User: The target is an aldolase/citrate lyase family protein from Streptomyces.

Target sequence: MTSETRENGLSTTPLTWLYVPGDRPARVEKALSAGADVVLVDLEDAVASDGKEYARAAVVELLSEPVPVPVHVRVNHLDGPWGAHDVAALAGLPHLSGLRLPKSRGPEDVRRAAVACGGAPVPELYPILE

Starting antibody Fv, with each chain numbered sequentially: VH: QVQLVQSGAEVKKPGASVKVSCKASGYTFTSHFINWVRQAPRQGLEWMGMINPSNGETRYAQKFKDRVTMTRDTSTSTVYMELSSLRSEDTAVYYCARQRYEEYPIRMVYWGQGTLVTVSS VL: DIVMTQTPLSLSVTPGQPASISCRSSESLVDSDGNDQLYWYLHKPGQPPQLLIYLVSIRRSGVPDRFSGSGSGTDFTLKISRVEAEDVGVYYCMQGLEYPLTFGGGTKVEIK

Computed backbone of the complex, before any changes:
């Protein structure tokens, strides 16, 4: 469990995060009910190459129904074979709270992710710098 | 919206066959297994089998394996369950249900409306 | 096949009173990730079965919090803290660990 303090002047209560691999739907479902403030579902490093398409489909199905806490999804790198497909599948899902973009190098990667949404509403994008 | 719409009620004589359809809409048809579950009058729910629409692979409960055939037509997003050599105890409501995940957990949230099959002489 | 045994076969409950339904499996339902693959369905006449609780204790979205599930291994319980008229129907546990998927025999809940 990872925690984070919000300093916007509205709350000093720490935010807690649970990270969970996207190819483990039972673990994802349990993480959602575990009392964390945010759940991060990982399609990238926590998921082996042969599980990435399954993990994508499982997370899309999860986010087609209401979720009890904000859910962020870490997509695969846009330069690889899965990242654009991840973004395209997740864009516009009504219960997604944000996408995390691994290994981002700057604003260009955010723009590429927005383009990959393909006309669907662009979700909140969170670049992860190395 | 995910929907599963089944064919209408049927009346059959013993020894005949019945083929029930389940048309899927609102999602990628080949991404989810379809299960068949029935309930005979005054009986519990009974799983009959399932089909993977992407490749047509099936798995049947042992009780039905010699009499049931499940198929799909990807061009119409429809699965079929055919039960042969009908007996009066096959009188039941037959449901199709979409499995949310290919692996655990096996959640069935979206169900067809049910198809009554009556087997009487 | 994993046999699922439910008790009682029926309950007649005064509105507002609790109900408790037991489900036992012939084998442990724990999967390789340590999760018990136990599910609860409600079947009302004229409607398809509806999922109430999955993975023992997680309520499906929209299911009231008066429904709770508990247990592990081979012993599981569904509780309704205050039975209401819309709770009438037949409750089934189901194991999702291995094929064939199997249901308990059902528990009919009625209002007296």
């Amino acid at each position: 469990m990872t925690s984070e303090t919000r300093e916007n002047g509205l709350s000093t209560t720490p935010l807690t995060w649970l990270y969970v691999p996207g190819d483990r739907p039972a673990r994802v479902e349990k993480a959602l009910s575990a009392g964390a403030d945010v759940v991060l579902v990982d399609l990238e490093d926590a998921v082996a190459s042969d599980g990435k398409e399954y993990a994508r489909a499982a997370v899309v199905e999860l986010l087609s129904e209401p979720v009890p806490v904000p859910v962020h999804v870490r997509v695969n790198h846009l330069d690889g074979p899965w990242g654009a497909h991840d973004v395209a599948a997740l864009a516009g899902l009504p219960h997604l709270s944000g996408l995390r973009l691994p290994k981002s190098r700057g604003p260009e990667d955010v723009r590429r992710a927005a383009v990959a949404c393909g006309g669907a509403p662009v979700p909140e994008l969170y670049p992860i710098l190395e | 919206q995910v929907q599963l719409v089944q064919s209408g009620a049927e009346v059959k004589k013993p020894g005949a066959s019945v083929k029930v359809s389940c048309k899927a809409s609102g999602y990628t048809f080949t991404s989810h297994f379809i299960n068949w579950v029935r309930q005979a009058p005054r009986q519990g729910l009974e799983w009959m089998g399932m089909i993977n629409p992407s490749n047509g692979e099936t798995r049947y409960a042992q009780k039905f394996k010699d009499r049931v055939t499940m198929t799909r037509d990807t061009s119409t997003s429809t699965v079929y369950m055919e039960l042969s050599s009908l007996r009066s105890e096959d009188t039941a409501v037959y449901y199709c249900a979409r499995q949310r995940y290919e692996e655990y957990p096996i959640r069935m949230v979206y169900w067809g409306q049910g198809t009554l099959v009556t087997v009487s002489s | 096949d994993i046999v699922m045994t439910q008790t009682p076969l029926s309950l007649s409950v005064t509105p507002g009173q609790p109900a408790s339904i037991s489900c036992r499996s012939s084998e442990s339902l724990v999967d390789s990730d340590g999760n018990d693959q136990l599910y609860w369905y409600l079947h009302k006449p004229g409607q398809p079965p509806q999922l109430l609780i999955y993975l023992v204790s997680i309520r499906r979205s929209g299911v009231p919090d008066r429904f709770s599930g508990s247990g592990s291994g081979t012993d599981f319980t569904l509780k309704i803290s205050r039975v209401e008229a819309e709770d009438v129907g037949v409750y089934y546990c189901m194991q999702g660990l291995e094929y064939p998927l199997t249901f308990g025999g059902g528990t009919k809940v009625e209002i007296k």

Reply: None of these binders has been made or assayed; all structures and binding effects are predictions.

User: Light-chain Asp33, in CDR-L1, forms salt bridges with target Arg24 and Arg27. Does Asp33Gln hurt or help binding?

Reply: It hurts predicted binding badly, and the starting design remains the template, the best so far. The variant cannot be placed on the target with confidence, so its contacts are unknown. Glutamine is neutral, and the likely cost is the loss of a negative charge facing the arginines.

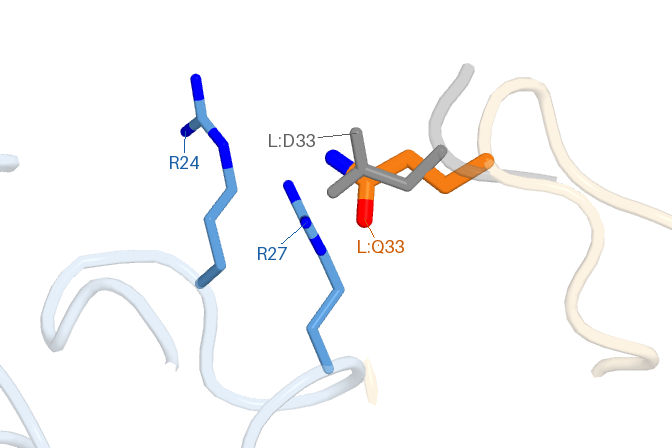
Light-chain Asp33Gln beside target Arg24 and Arg27, with the old side chain gray, the new one orange and target residues blue. Only one of the repeated predictions is pictured each time, with dashes for its possible hydrogen bonds; the text counts only contacts that most of the models share.

User: Light-chain Ile58, in CDR-L2, rests against target Glu29 and Lys30. Does the Ile58Lys variant hold onto the target as well as before?

Reply: No, it is predicted to hold on far less well, so the template stays. No reliable binding arrangement emerges. Trading a compact hydrophobic side chain for a flexible, charged one may spoil the fit against this helix, and target Lys30 may repel it.

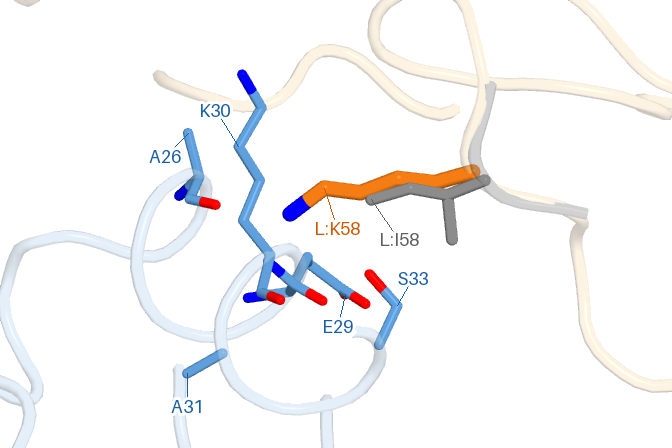
Light-chain Ile58Lys, overlaid on the template's pose, with target Ala26, Glu29, Lys30 and Ser33.

User: Heavy-chain Arg107, in CDR-H3, makes salt bridges to target Glu29 and Glu65. Does Arg107Tyr disrupt the association?

Reply: No, the modelled association is strongly promoted, and this design becomes the template. Tyr107 hydrogen-bonds to target Glu29. Elsewhere, heavy-chain Tyr101 meets target Glu61, light-chain Arg60 pairs with target Glu65, and light-chain Ser61 touches target Pro66. Heavy-chain Arg100 loses its salt bridge to target Glu65, and light-chain Asn35 its hydrogen bond to target Lys30. Arg107 and Arg100 share the same glutamates in the starting design, so the replacement may ease a crowding of positive charge.

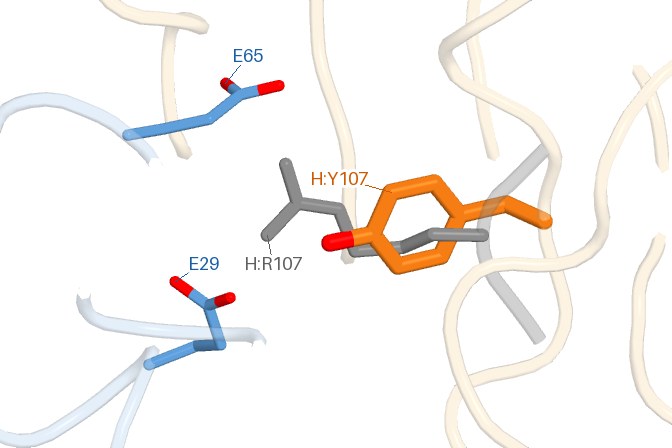
Heavy-chain Arg107Tyr with target Glu29 and Glu65.

User: Heavy-chain Glu103, in CDR-H3, only grazes target Tyr54. How does Glu103Gly alter the interaction?

Reply: It leaves the computed interaction essentially unaltered, and the template keeps Glu103. Glycine makes no lasting contact with the target, which suggests that the glutamate side chain contributes little.

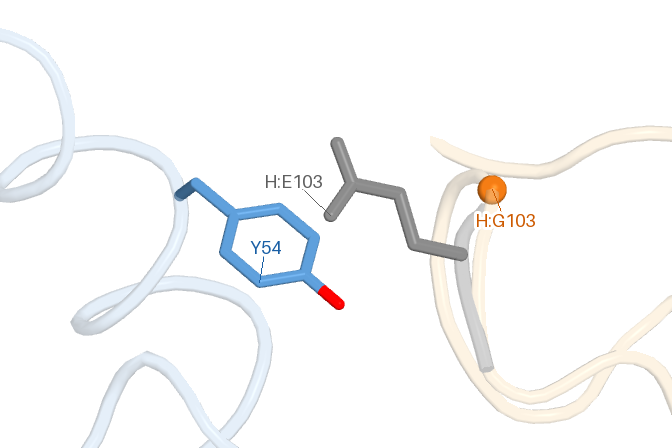
Heavy-chain Glu103Gly with target Tyr54.

User: Light-chain Asp33 still pairs with target Arg24 and Arg27 in this template. Characterise the effect of Asp33Leu on binding.

Reply: Unfavourable: predicted binding suffers greatly, so Asp33 stays. Leucine lies against target Arg24, and light-chain Asn35 regains its hydrogen bond to target Lys30, but the salt bridges at position 33 are gone. Leucine branches much as aspartate does, so the missing charge is the probable cause.

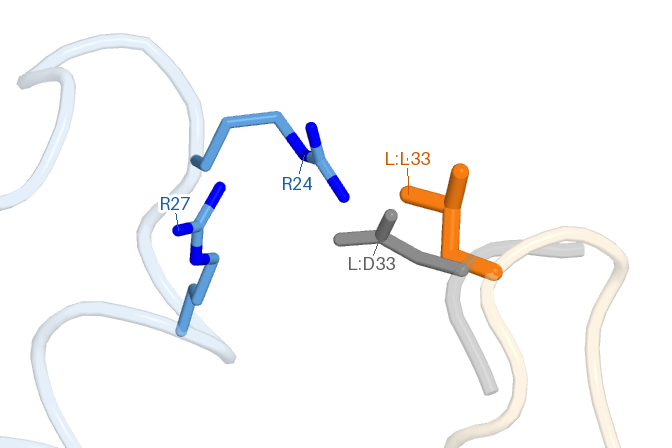
Light-chain Asp33Leu with target Arg24 and Arg27.

User: Heavy-chain Glu103Pro replaces the glutamate that brushes target Tyr54. How does this variant compare with the template in affinity?

Reply: Its expected affinity matches the template closely, and it is not carried forward. Proline also just skims target Tyr54, while the hydrogen bond from light-chain Asn35 to target Lys30 reappears. The loop seems to accept both flexible glycine and rigid proline here.

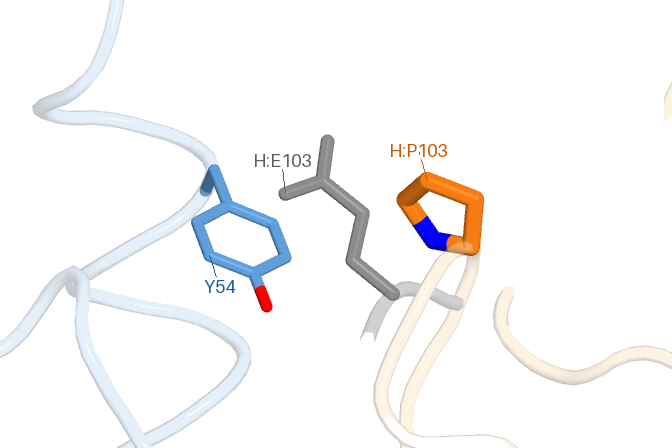
Heavy-chain Glu103Pro with target Tyr54.

User: Light-chain Asn35, in CDR-L1, has only glancing contact with target Ala26, Arg27 and Lys30. Say whether Asn35Ile hurts or helps binding.

Reply: It helps in the prediction, and Ile35 joins the template. Isoleucine settles against those same residues, although light-chain Asp33 loses its salt bridge to target Arg27 and heavy-chain His32 its contact with target Glu61. The alanine methyl group and the hydrocarbon stems of arginine and lysine probably offer a nonpolar patch that suits isoleucine better than an amide.

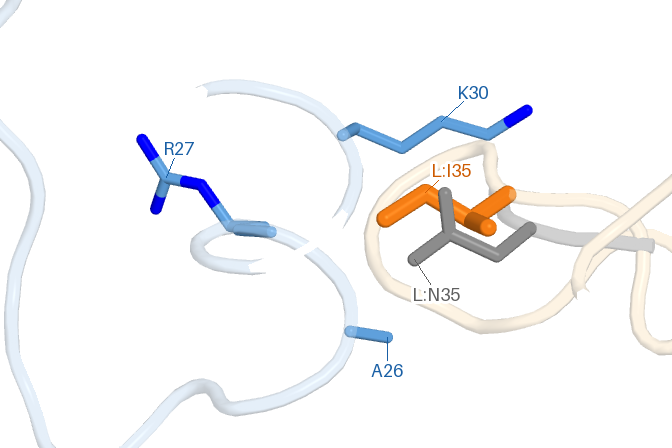
Light-chain Asn35Ile with target Ala26, Arg27 and Lys30.

User: Heavy-chain Phe33, in CDR-H1, has no consistent contact with the target. Does the Phe33Lys variant still hold on as well?

Reply: Yes, and it is predicted to hold on better, so Lys33 enters the template. The lysine has no stable partner on the target either, and the contacts do not explain the gain. Longer-range attraction to the target's glutamates is only a possibility.

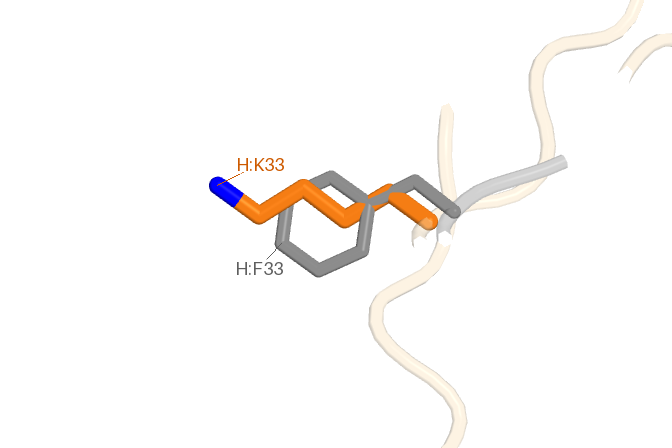
Heavy-chain Phe33Lys, with no target residue near enough to be drawn.

User: Heavy-chain Tyr104, in CDR-H3, has a backbone hydrogen bond to target Tyr54. Does Tyr104Phe disrupt the association?

Reply: No, the modelled association is practically unaffected, and the template keeps Tyr104. Phenylalanine preserves the backbone hydrogen bond. It lacks only the tyrosine hydroxyl, which therefore appears dispensable here.

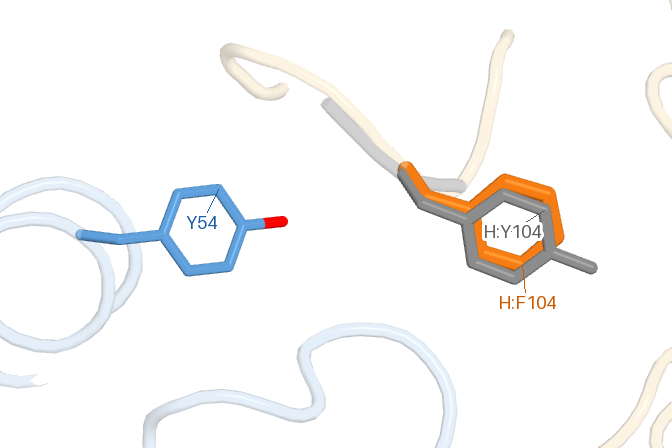
Heavy-chain Tyr104Phe with target Tyr54.

User: Light-chain Ile58 now sits against target Glu29, Lys30 and Ser33. State how Ile58Trp alters the interaction.

Reply: The predicted interaction is diminished, so Ile58 stays. Tryptophan contacts a shifted patch, target Leu32, Ser33 and Pro68. Hydrogen bonds disappear between heavy-chain Tyr110 and target Glu65 and between light-chain Tyr54 and target Glu29, as does the backbone bond between light-chain Leu55 and target Lys30. New contacts from heavy-chain Tyr101 and Tyr107 to target Glu29, and from heavy-chain Tyr110 to target Glu61, apparently do not compensate. The large ring probably fits isoleucine's place poorly and unsettles its neighbours.

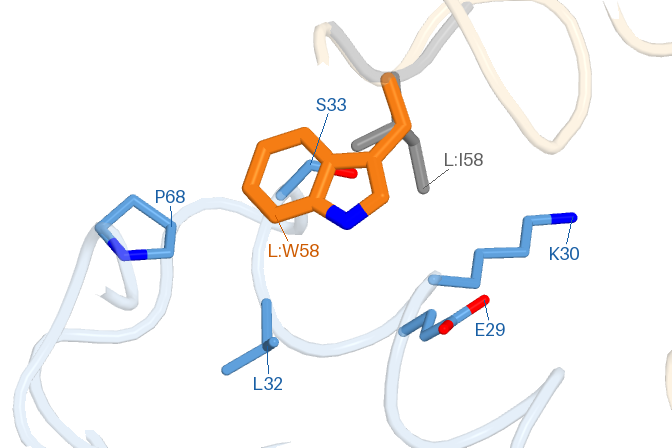
Light-chain Ile58Trp with target Glu29, Lys30, Leu32, Ser33 and Pro68.

User: Heavy-chain Arg98, in CDR-H3, forms a salt bridge with target Glu61. What is the effect of Arg98Glu on binding?

Reply: Unfavourable: computed binding suffers, and the template retains Arg98. The new glutamate finds no steady partner, though heavy-chain His32 touches target Glu61 again. Reversing the charge removes the salt bridge and may add repulsion, which together would account for the loss.

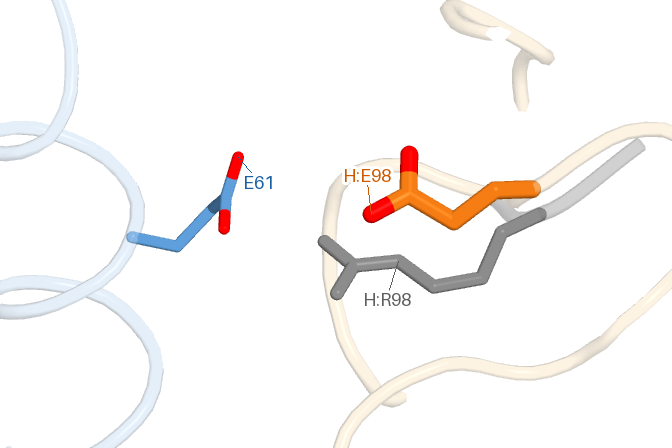
Heavy-chain Arg98Glu with target Glu61.

User: Heavy-chain Tyr104Ile changes the residue with the backbone hydrogen bond to target Tyr54. How does its affinity compare with the template's?

Reply: The two are closely matched in predicted affinity, so the template is unchanged. Isoleucine only brushes target Pro25 and Tyr54, without that bond. Meanwhile, heavy-chain His32 contacts target Glu61, heavy-chain Tyr107 hydrogen-bonds to target Glu29, and light-chain Leu55 leans on target Lys30. These may offset the loss, or the bond may matter little; either way, an aromatic ring seems unnecessary.

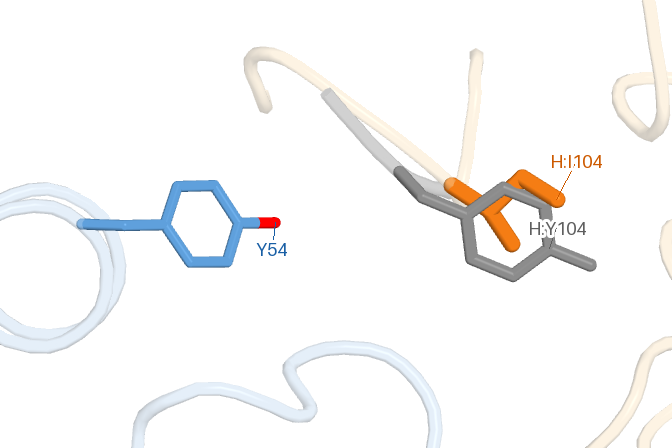
Heavy-chain Tyr104Ile with target Tyr54.

User: Heavy-chain Glu103 lies against target Tyr54 in the current template. Does Glu103Lys hurt or help?

Reply: Neither, according to the prediction, and Glu103 stays. Lysine rests on target Tyr54 too. With glycine, proline and a reversed charge all tolerated, this position appears largely indifferent to its side chain.

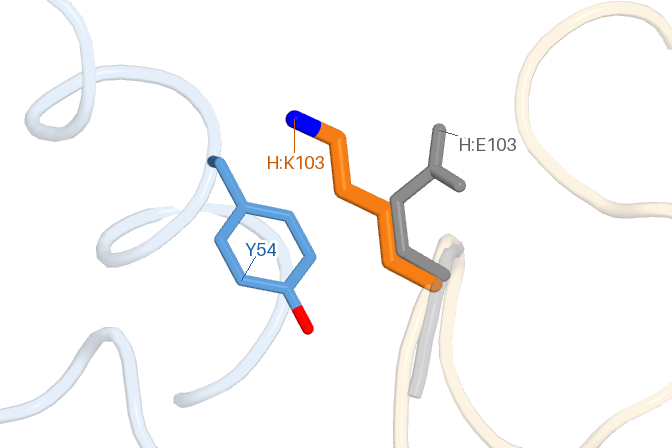
Heavy-chain Glu103Lys with target Tyr54.

User: Light-chain Leu55, in CDR-L2, touches target Ala26 and Glu29 and has a backbone hydrogen bond to target Lys30. Does the Leu55Met variant hold on as well as before?

Reply: Yes, it is expected to hold on about as well, and the template keeps Leu55. Methionine covers target Ala26, Glu29 and Lys30 without the backbone bond, and heavy-chain Tyr107 gains a hydrogen bond to target Glu29. A hydrophobic side chain of similar size presumably does the same job.

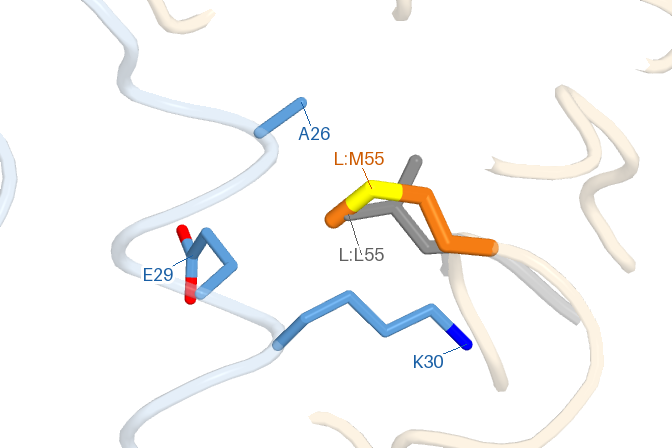
Light-chain Leu55Met with target Ala26, Glu29 and Lys30.

User: Light-chain Ile35 nestles against target Ala26, Arg27 and Lys30. Does Ile35Gln disrupt the association?

Reply: Yes, the modelled association is weakened, so Ile35 stays. Glutamine keeps only the contact with target Lys30, which light-chain Leu55 now also lies against. Target Glu29 loses its hydrogen bond to light-chain Tyr54, while gaining one to heavy-chain Tyr107 and a contact with heavy-chain Tyr101. Both amides, asparagine and glutamine, trail isoleucine here, which supports a preference for nonpolar packing.

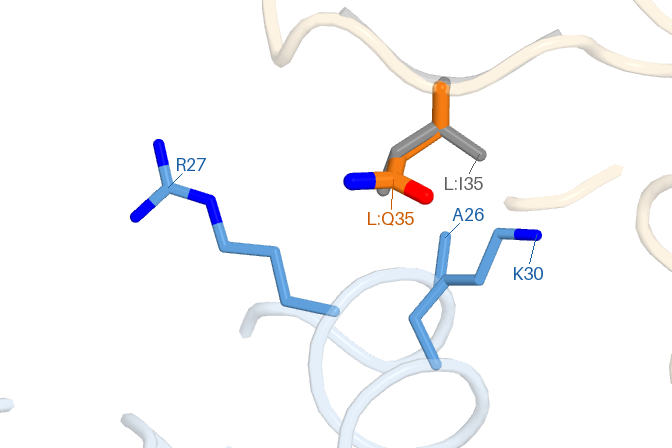
Light-chain Ile35Gln with target Ala26, Arg27 and Lys30.

User: Light-chain Asp33 now forms a salt bridge with target Arg24 and touches target Arg27. Characterise the effect of Asp33Glu.

Reply: Neutral: predicted binding is about the same, and the template keeps Asp33. Glutamate maintains the salt bridge to target Arg24 and lies against both arginines. Set beside the large losses with glutamine and leucine on earlier templates, this suggests that charge matters more than length.

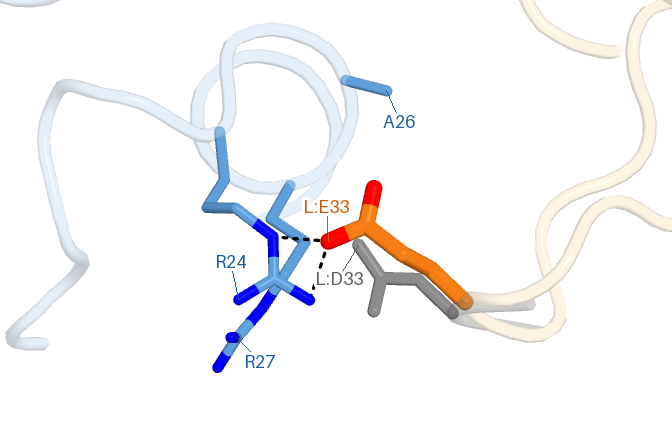
Light-chain Asp33Glu with target Arg24, Ala26 and Arg27.

User: Which design is best overall?

Reply: The one combining heavy-chain Arg107Tyr, light-chain Asn35Ile and heavy-chain Phe33Lys. It is predicted to bind far better than the starting design, and its interface is modelled with confidence.

Its sequence: VH: QVQLVQSGAEVKKPGASVKVSCKASGYTFTSHKINWVRQAPRQGLEWMGMINPSNGETRYAQKFKDRVTMTRDTSTSTVYMELSSLRSEDTAVYYCARQRYEEYPIYMVYWGQGTLVTVSS VL: DIVMTQTPLSLSVTPGQPASISCRSSESLVDSDGIDQLYWYLHKPGQPPQLLIYLVSIRRSGVPDRFSGSGSGTDFTLKISRVEAEDVGVYYCMQGLEYPLTFGGGTKVEIK

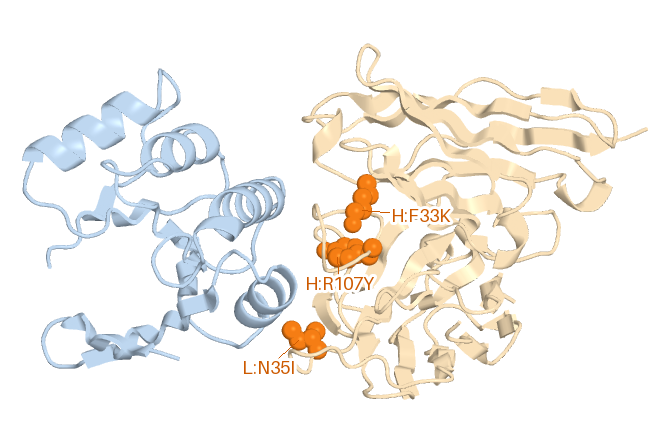
The whole final complex, with the target pale blue, the binder pale orange and the side chains that differ from the start as orange spheres.

User: What does this target want from a binder?

Reply: The predictions favour matched charges at particular places: an acid at light-chain 33 facing target Arg24, and arginine at heavy-chain 98 facing target Glu61. Along the target helix from Ala26 to Ser33, they favour medium-sized hydrophobic side chains, with isoleucine at light-chain 35 and 58 and leucine or methionine at light-chain 55. They also prefer tyrosine to arginine at heavy-chain 107, although its hydrogen bond comes and goes and is absent from the best design, and lysine to phenylalanine at heavy-chain 33, for unclear reasons.

Heavy-chain Arg100, Tyr101 and Tyr110 and light-chain Tyr54 and Arg60 engage the target's Glu29, Glu61 and Glu65 between them, but no replacement probes their importance. Heavy-chain 103 and 104 tolerate every replacement tried. The changes to avoid, on these predictions, are a neutral residue at light-chain 33, an acid at heavy-chain 98, an amide at light-chain 35, and lysine or tryptophan at light-chain 58.